# Shaping a minibinder against a bacterial kinase

Our target is 4-diphosphocytidyl-2-C-methyl-D-erythritol kinase from Alphaproteobacteria: MITAVNAAEPASVPVFAPAKLNLFLHVLGRRPDGYHDLESLFVFLDVGDRLHFEPADSTAADLVLDPDPGIPREQNLIWRALERVRALEPRLPQPRIRVEKALPMQAGLGGGSADAAAVVHWAEGLFPGVDFRGAVAGLGADLPPAMDQQARVWRGTGDVPGDLVTDLAGTPVLLLKPVGGVSTAACFQRLDPGAPAPSPDFSGSSRAWLPATRNDLEAPARALNPDIGAALDALGGAAGEPWLVRMTGSGSTCFALYNEKGPRDAALEAVQRRFPGWWTAAAEIL

We start from this 85-residue minibinder: MKKNISEFAKRNRQSPKEIRSAAKYLAEWFGRQHSEIKEAIKKGDPLGEYYLDMMEETLDLLEKYGEEEDKEIIKKEREFIKKFR

Folding the sequences together gives this model.
């Protein structure tokens, strides 16, 4: 008989890093610095990555990702955020950060920015009077929404907060990602210039005004990866009759919004049968 | 500061086992911070009172979700807090 000794797991603080969706994304124009002015509604989902901040048994911090994306540590947004917050407040511990990566890479779901925001939230919990959000300014365009984690319109490059949208929490979501990705830069290069979409009238029900919005990156992304079109068609044709079907960000993930979980779950089963190699998730807007 | 750790646990969807794990992490971290907490309180730094509140909430959570082996750290850290409250 073998006696198993369960080594005590190290004590850890788990921090949830929610996926985002862009429910709409309007490209308003190109800036002199080469970035684009955007107007976009960010929402956050109950699916995401999970970071575990473990005790520092050594004098050096560590970062362990599962799966490992192969990015040099110095270029990883998590590590860069940790360096920024520790530089501002050296009394912060040097943690071992273990990351459970649940979100696919390059998916338009903001996983890297959500992970970096988790570092900021961990730091804020230990030192609430310190401006850690200022310390990470400029690390990534999606980081300000990721630190905010509300259903909110953002402008500028994604860094100027706008109106809250308060009627979307609990909305059932189906996510479907084809295998391939899309380059964000390539999407912007293919963008066909035209009149920018008008800002929506955010009064009234979001259900009423959202269908009149669009994702301006969707057409160029479809041209670069035709499986995005297949994903959108499958979501639009699935049982359960979603009320909005769209690509998030520059893709390649597509989403569908439902009134009820039952129809969403039926649609999930249908798309899983049709695309068994594609990533799927059922979620709700937070 | 009231119930900040409990609200963080809810926001981060922590299970009872994870709440215990986080509370144990924080209790151990506080144990390493005794000199800084004493100094902050002596200087009237608001951080001192914040940490005492956070310690009390941490220990309450560790009593609620913890195991027999956690009782020693709870006792030790409550004795530390008593020096100031």
């Amino acid at each position: 008989m073998i006696t198993a000794v369960n080594a005590a797991e190290p004590a850890s603080v788990p921090v949830f890093a929610p996926a985002k969706l862009n429910l709409f994304l309007h490209v308003l124009g190109r800036r002199p610095d080469g970035y684009h002015d955007l107007e976009s509604l960010f929402v956050f989902l109950d699916v995401g990555d999970r970071l575990h901040f473990e005790p520092a048994d050594s004098t050096a911090a560590d970062l362990v990702l599962d799966p490992d994306p192969g990015i040099p540590r110095e270029q990883n947004l998590i590590w860069r955020a940790l360096e920024r917050v520790r530089a501002l407040e050296p009394r912060l511990p040097q943690p071992r950060i273990r990351v459970e990566k649940a979100l696919p890479m390059q998916a338009g779901l903001g996983g890297g920015s959500a992970d970096a925001a988790a570092v900021v939230h961990w730091a804020e919990g230990l030192f609430p009077g310190v401006d850690f959000r200022g310390a990470v300014a400029g690390l990534g365009a999606d980081l300000p929404p990721a630190m905010d984690q509300q259903a909110r319109v953002w402008r500028g490059t994604g860094d100027v907060p706008g109106d809250l949208v308060t009627d979307l929490a609990g909305t059932p979501v189906l996510l479907l990602k084809p295998v391939g990705g899309v380059s964000t830069a390539a999407c912007f290069q293919r963008l066909d210039p035209g009149a920018p979409a008008p800002s929506p009238d955010f009064s009234g029900s979001s259900r009423a005004w959202l269908p009149a919005t669009r994702n301006d990156l969707e057409a160029p992304a479809r041209a670069l990866n035709p499986d995005i079109g297949a994903a959108l068609d499958a979501l639009g044709g699935a049982a359960g009759e979603p009320w909005l079907v769209r690509m998030t960000g520059s893709g390649s993930t597509c989403f569908a919004l439902y009134n009820e979980k039952g129809p969403r779950d039926a649609a999930l089963e249908a798309v899983q049968r049709r695309f068994p190699g594609w990533w799927t998730a059922a979620a709700e807007i937070l | 500061m009231k119930k900040n750790i409990s609200e963080f646990a809810k926001r981060n969807r922590q299970s009872p086992k994870e709440i215990r794990s986080a509370a144990k992490y924080l209790a151990e971290w506080f144990g390493r911070q005794h000199s800084e907490i004493k100094e902050a309180i002596k200087k009237g730094d608001p951080l001192g009172e914040y940490y005492l509140d956070m310690m009390e909430e941490t220990l309450d959570l560790l009593e609620k979700y913890g195991e027999e082996e956690d009782k020693e750290i709870i006792k030790k850290e409550r004795e530390f807090i008593k020096k100031f409250r």

The site has two parts. One runs along target residues Ala11 to Phe16, exposing backbone for hydrogen bonds, with Arg50 alongside. The other is a largely nonpolar patch around target Pro93 and Gly125 to Pro128, bordered by Arg91.

All structures here are predicted, and every outcome rests on a computed assessment of the interface rather than a measurement. Each trial makes substitutions in the binder and is compared with the reference, the best design so far.

## Trial 1

We change arginine 13 to lysine, glutamine 14 to tyrosine, serine 21 to lysine and leucine 47 to arginine. Arg13 rests on target Phe16, Gln14 and Ser21 hydrogen-bond to the target backbone at Pro14 and Ser12, and Leu47 grazes the patch.

Predicted affinity falls sharply. No reliable pose emerges, so we cannot assign blame.

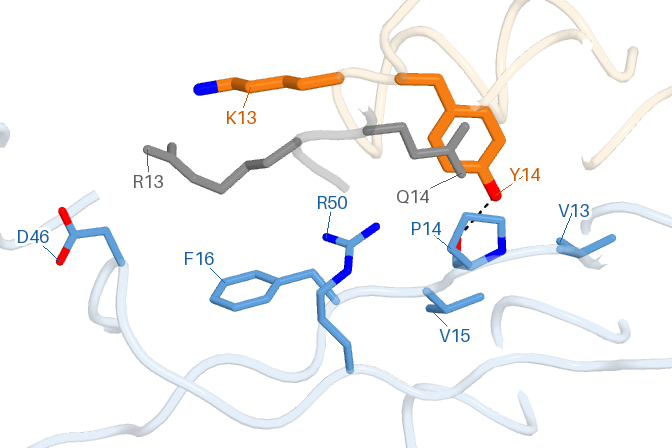
Glutamine 14 to tyrosine and arginine 13 to lysine near target Pro14 and Phe16, with old side chains gray, new ones orange and target residues blue. Only one of the repeated predictions is pictured each time, with dashes for its possible hydrogen bonds; the text goes by what most predictions agree on, which may be fewer bonds.

## Trial 2

Next come asparagine 12 to methionine and arginine 13 to phenylalanine. Both old residues touch target Phe16, and Asn12 hydrogen-bonds to its backbone.

This ranks far worse, with no dependable pose. Methionine cannot reproduce that side-chain bond, which may contribute.

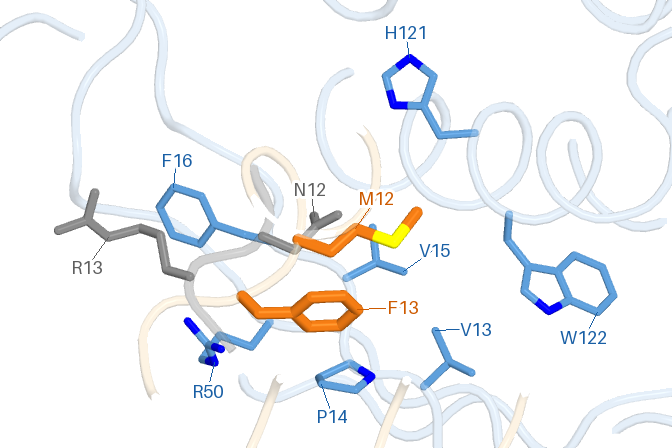
Asparagine 12 to methionine and arginine 13 to phenylalanine, near target Val15 and Phe16.

## Trial 3

Now take lysine 24 to valine and tryptophan 29 to methionine. Lys24 lies against target Ala11, and Trp29 against target Pro93 and Leu126.

Predicted affinity is about level, and the reference stays. Both replacements keep those partners, suggesting that other nonpolar surfaces can serve here.

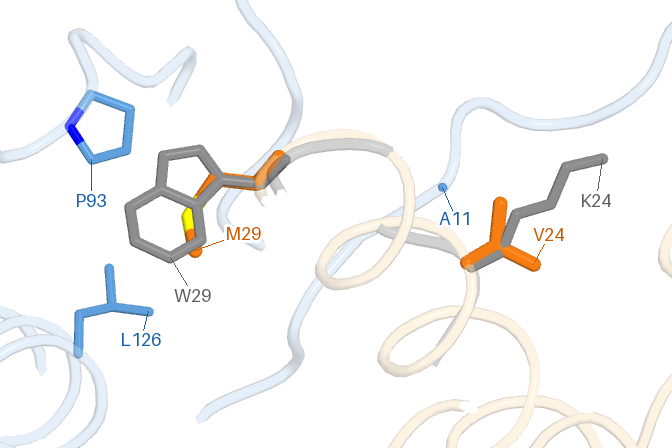
Tryptophan 29 to methionine and lysine 24 to valine, with target Ala11, Pro93 and Leu126.

## Trial 4

We combine arginine 13 to lysine, alanine 22 to tyrosine, tryptophan 29 to isoleucine and glutamate 36 to phenylalanine. On the target, Arg13 meets Phe16, Ala22 meets Ser12 and Val13, Trp29 covers the patch, and Glu36 brushes Arg91.

The variant scores far below the reference and cannot be placed confidently. Tyrosine may be too bulky at position 22, though nothing isolates it.

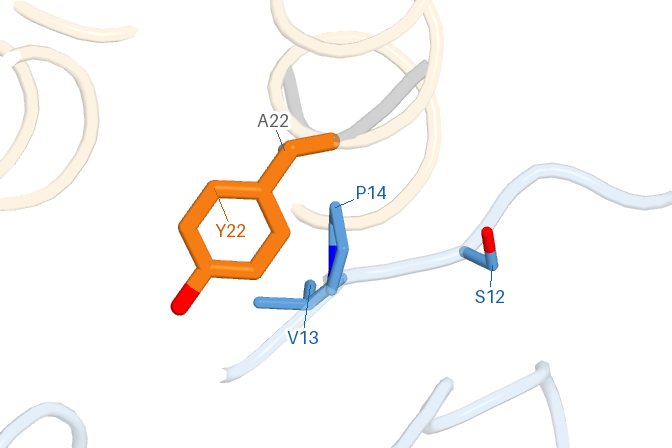
Alanine 22 to tyrosine, laid onto the earlier pose beside target Ser12, Val13 and Pro14.

## Trial 5

Consider glutamine 14 to methionine alone. The glutamine leans on target Pro14 and hydrogen-bonds to its backbone.

Predicted affinity rises, and this becomes the reference. Met14 gives up the bond but keeps the packing, so a nonpolar chain probably suits the proline ring better. Elsewhere, binder Phe8 reaches target Val13, and binder Glu36 forms a salt bridge with target Arg91.

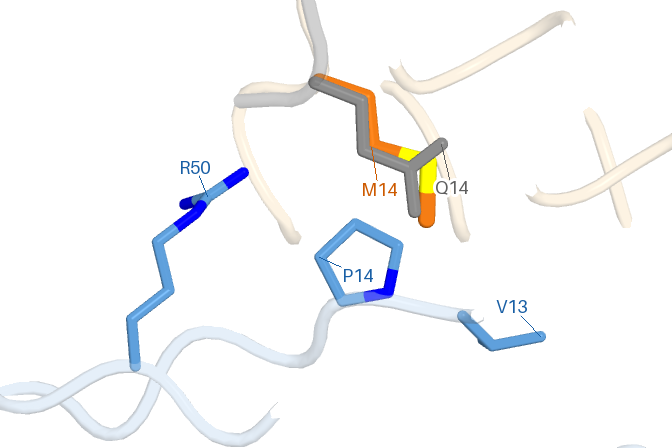
Glutamine 14 to methionine, with target Val13, Pro14 and Arg50.

## Trial 6

We change glutamine 33 to arginine and glutamate 67 to lysine. Neither old residue touches the target consistently.

The pair ranks better and is carried forward. Yet Arg33 sits near the like-charged target Arg91, and Lys67 finds no steady partner. The contacts do not explain the gain.

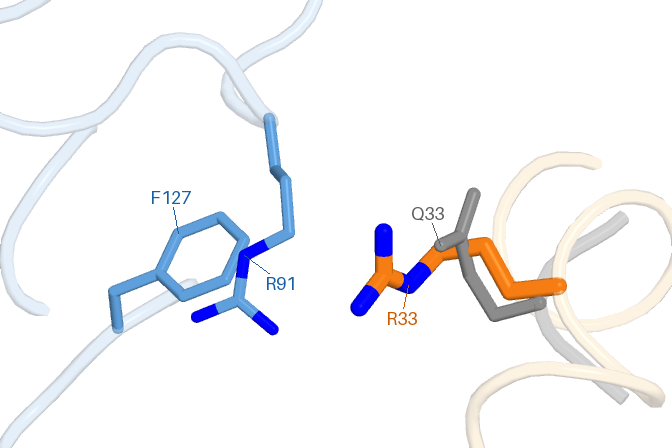
Glutamine 33 to arginine, near target Arg91 and Phe127.

## Trial 7

What about alanine 22 to leucine? Ala22 touches target Val13 and shares a backbone hydrogen bond with target Ser12.

Predicted affinity is lower. Leu22 keeps both contacts, but binder Tyr50 loses its bond to target Gly125. Perhaps, with these neighbours, the extra bulk shifts the binder.

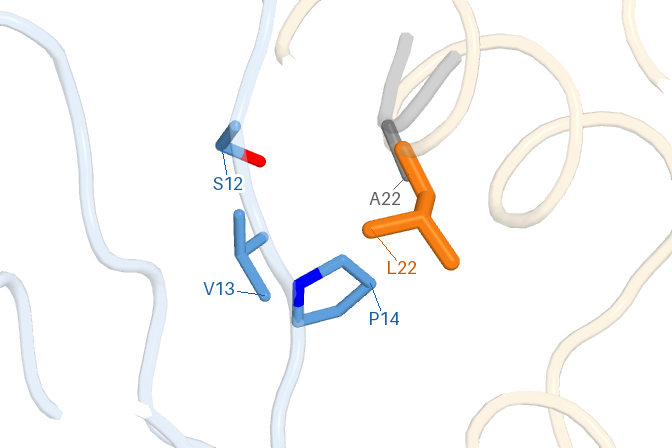
Alanine 22 to leucine, beside target Ser12, Val13 and Pro14.

## Trial 8

Here we try lysine 24 to leucine and arginine 33 to tryptophan. Lys24 touches target Ala11, while Arg33 lies near target Arg91.

This scores below the reference. Trp33 settles against target Arg91 and Phe127, but binder Leu47 loses Phe127, and Leu24 only skims Ala11. Those losses may outweigh the new packing.

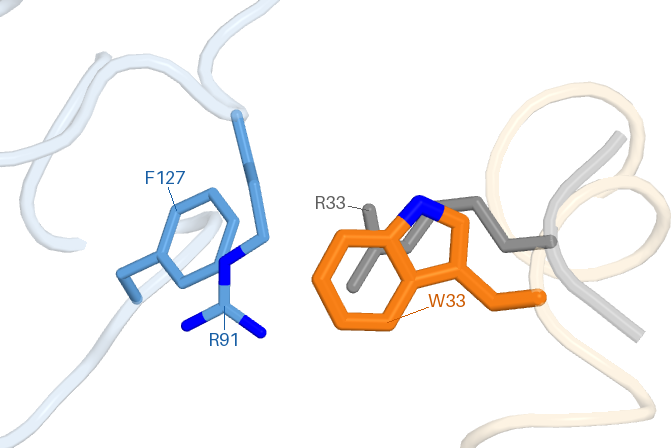
Arginine 33 to tryptophan, with target Arg91 and Phe127.

## Trial 9

We change methionine 14 to tyrosine, tryptophan 29 to tyrosine, glycine 31 to proline and tyrosine 51 to phenylalanine. Met14 touches target Pro14, Trp29 covers the patch, Gly31 has no steady partner, and Tyr51 hydrogen-bonds to the backbone of target Leu126.

Predicted affinity is much lower. Tyr14 and Tyr29 bond to the target backbone at Pro14 and Arg91, but Tyr29 leaves Leu126 and Phe127. Phe51 touches Phe127 yet lacks the hydroxyl for the old bond. These losses could matter, as could a proline straining the binder's second helix.

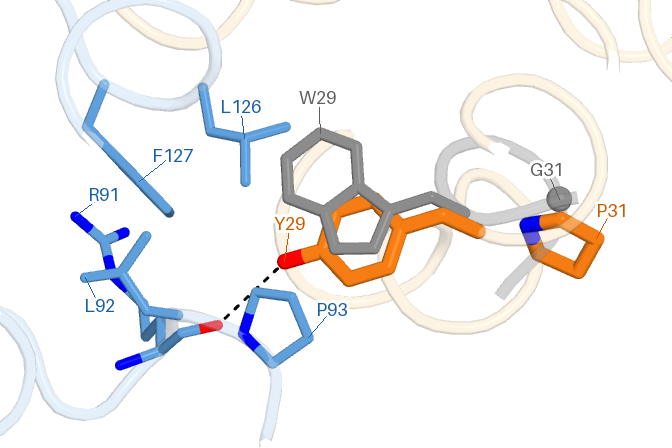
Tryptophan 29 to tyrosine and glycine 31 to proline, with target Arg91, Pro93 and Leu126.

## Trial 10

Next are serine 21 to lysine and leucine 47 to phenylalanine. Ser21 bonds to target Ser12, and Leu47 rests on target Phe127 and Pro128.

The design ranks far worse. Lys21 merely grazes target residues 9 to 12, Phe47 trades Pro128 for Arg91, and binder Asn12 and Tyr50 lose hydrogen bonds. Lysine may fit poorly here, as in trial 1, but neither trial isolates it.

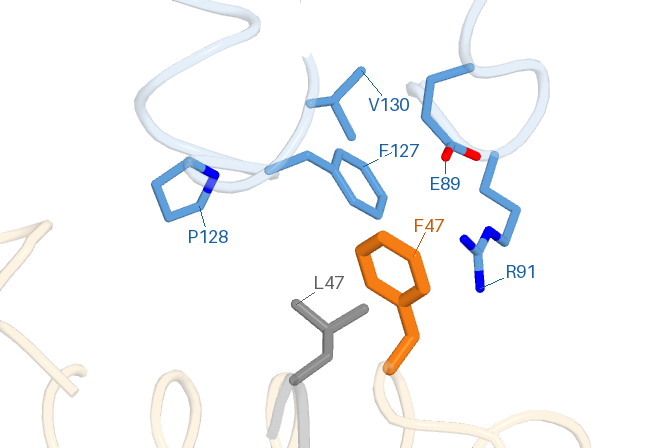
Leucine 47 to phenylalanine, among target Arg91, Phe127 and Pro128.

## Trial 11

Now take leucine 26 to isoleucine. Leu26 only brushes target Leu126.

Predicted affinity falls, and that faint contact disappears. Isoleucine branches closer to the backbone and may suit the helix less well; the contacts alone say little.

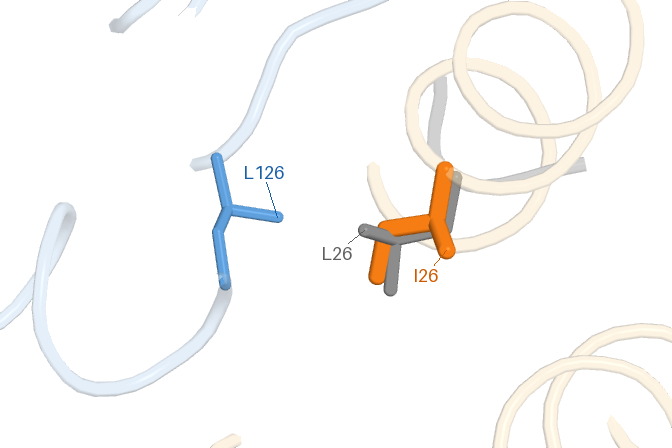
Leucine 26 to isoleucine, near target Leu126.

## Trial 12

We combine proline 16 to alanine, serine 21 to alanine, alanine 22 to leucine and phenylalanine 30 to leucine. Binder Pro16 and Phe30 have no steady target partners. Ser21 and Ala22 bond to target Ser12, and Ala22 also touches target Val13.

This scores above the reference and replaces it. Ala21 and Leu22 both bond backbone to backbone with Ser12, and binder Lys24 gains a bond to the backbone of target Glu9, though some packing elsewhere is lost. Leu22 ranks worse alone, so its companions apparently accommodate or outweigh it, perhaps because alanine favors helices.

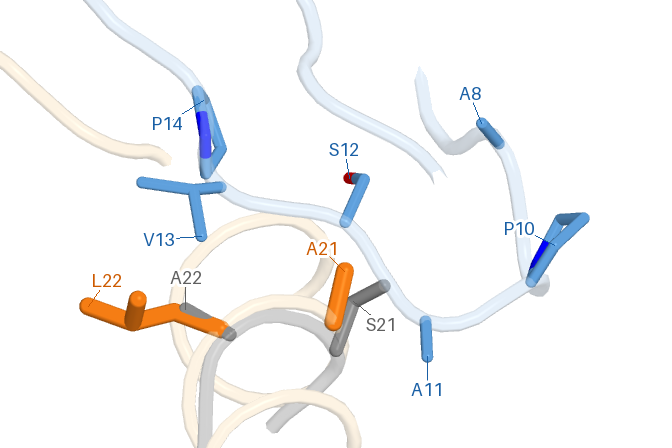
Alanine 22 to leucine and serine 21 to alanine, along target Ala11, Ser12 and Val13.

## Trial 13

We try lysine 24 to arginine, tryptophan 29 to tyrosine, tyrosine 50 to aspartate and lysine 67 to aspartate. Both lysines now engage target Glu9, Lys67 through a salt bridge. Trp29 touches target Leu126 and Phe127, while Tyr50 holds target Gly125 and Pro128.

Predicted affinity falls steeply. Arg24 keeps its contacts, but neither aspartate finds a partner, Tyr29 moves to target Arg91 and Pro93, and binder Tyr51 loses its hydrogen bond. A loosened hold on the patch is a plausible cause.

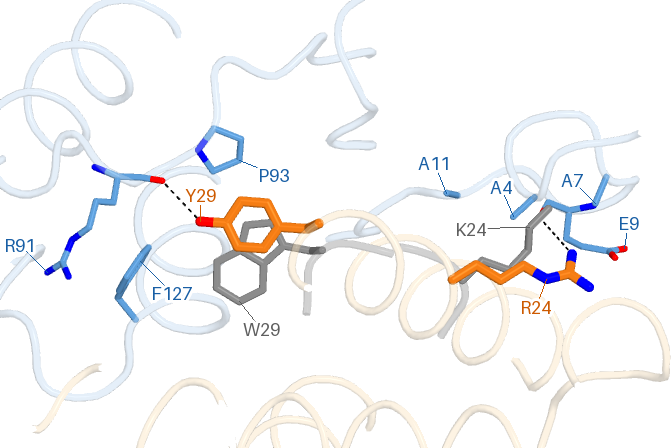
Tryptophan 29 to tyrosine and lysine 24 to arginine, with target Glu9, Arg91 and Pro93.

## Trial 14

We change asparagine 12 to aspartate and tyrosine 50 to histidine. The old residues hydrogen-bond to the target backbone at Phe16 and Gly125, respectively.

The pair ranks far worse, without a trustworthy pose. Aspartate lacks asparagine's hydrogen-bond donor and histidine lacks tyrosine's reach, so either could be responsible.

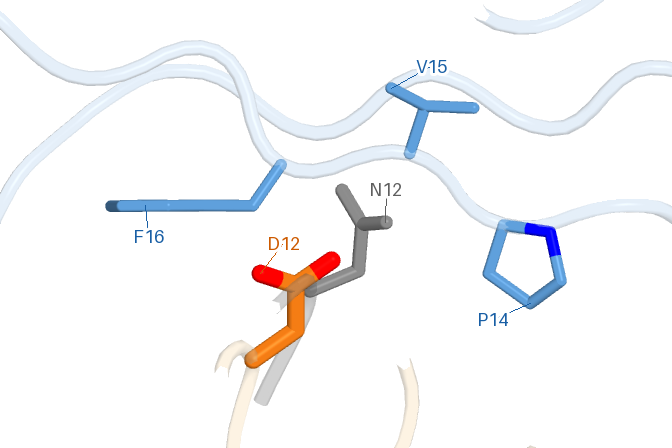
Asparagine 12 to aspartate, laid onto the earlier pose beside target Pro14, Val15 and Phe16.

## What this target wants

The best design, from trial 12, ranks far better than the start: MKKNISEFAKRNRMSAKEIRALAKYLAEWLGRRHSEIKEAIKKGDPLGEYYLDMMEETLDLLEKYGKEEDKEIIKKEREFIKKFR

It carries Met14, Ala16, Ala21, Leu22, Leu30, Arg33 and Lys67, and its interface is confidently predicted.

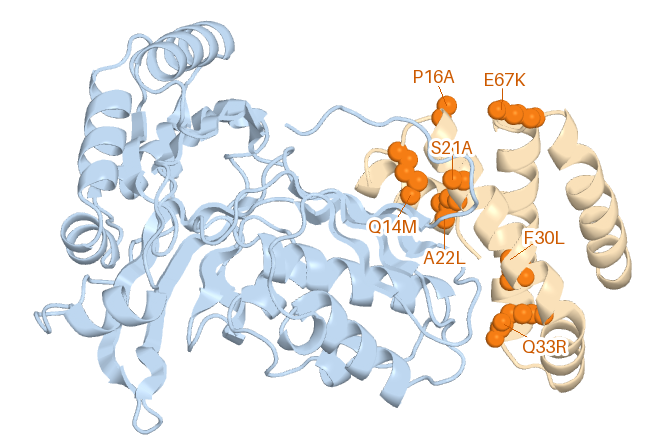
The final complex, target pale blue and binder pale orange, with side chains that differ from the start as orange spheres.

Along target Ala11 to Phe16, the predictions favor hydrogen bonds to the backbone, flanked by packing. On the binder, that means asparagine at 12, nonpolar methionine at 14 and probably a small residue at 21, with Phe8 and Tyr25 supplying aromatic surface. Of the gains, only Met14 is isolated.

On the patch, they favor a nonpolar tryptophan or methionine at binder position 29, and tyrosines at 50 and 51 that reach the target backbone. Modelled salt bridges link binder Glu18 to target Arg50, Glu36 to target Arg91, and Arg20 and Lys67 to target Glu9.

The predictions disfavor isoleucine at binder position 26. They also disfavor designs with lysine at 21, tyrosine at 22 or 29, proline at 31, or replacements at 12, 13, 50 or 51, although those warnings all come from combined substitutions.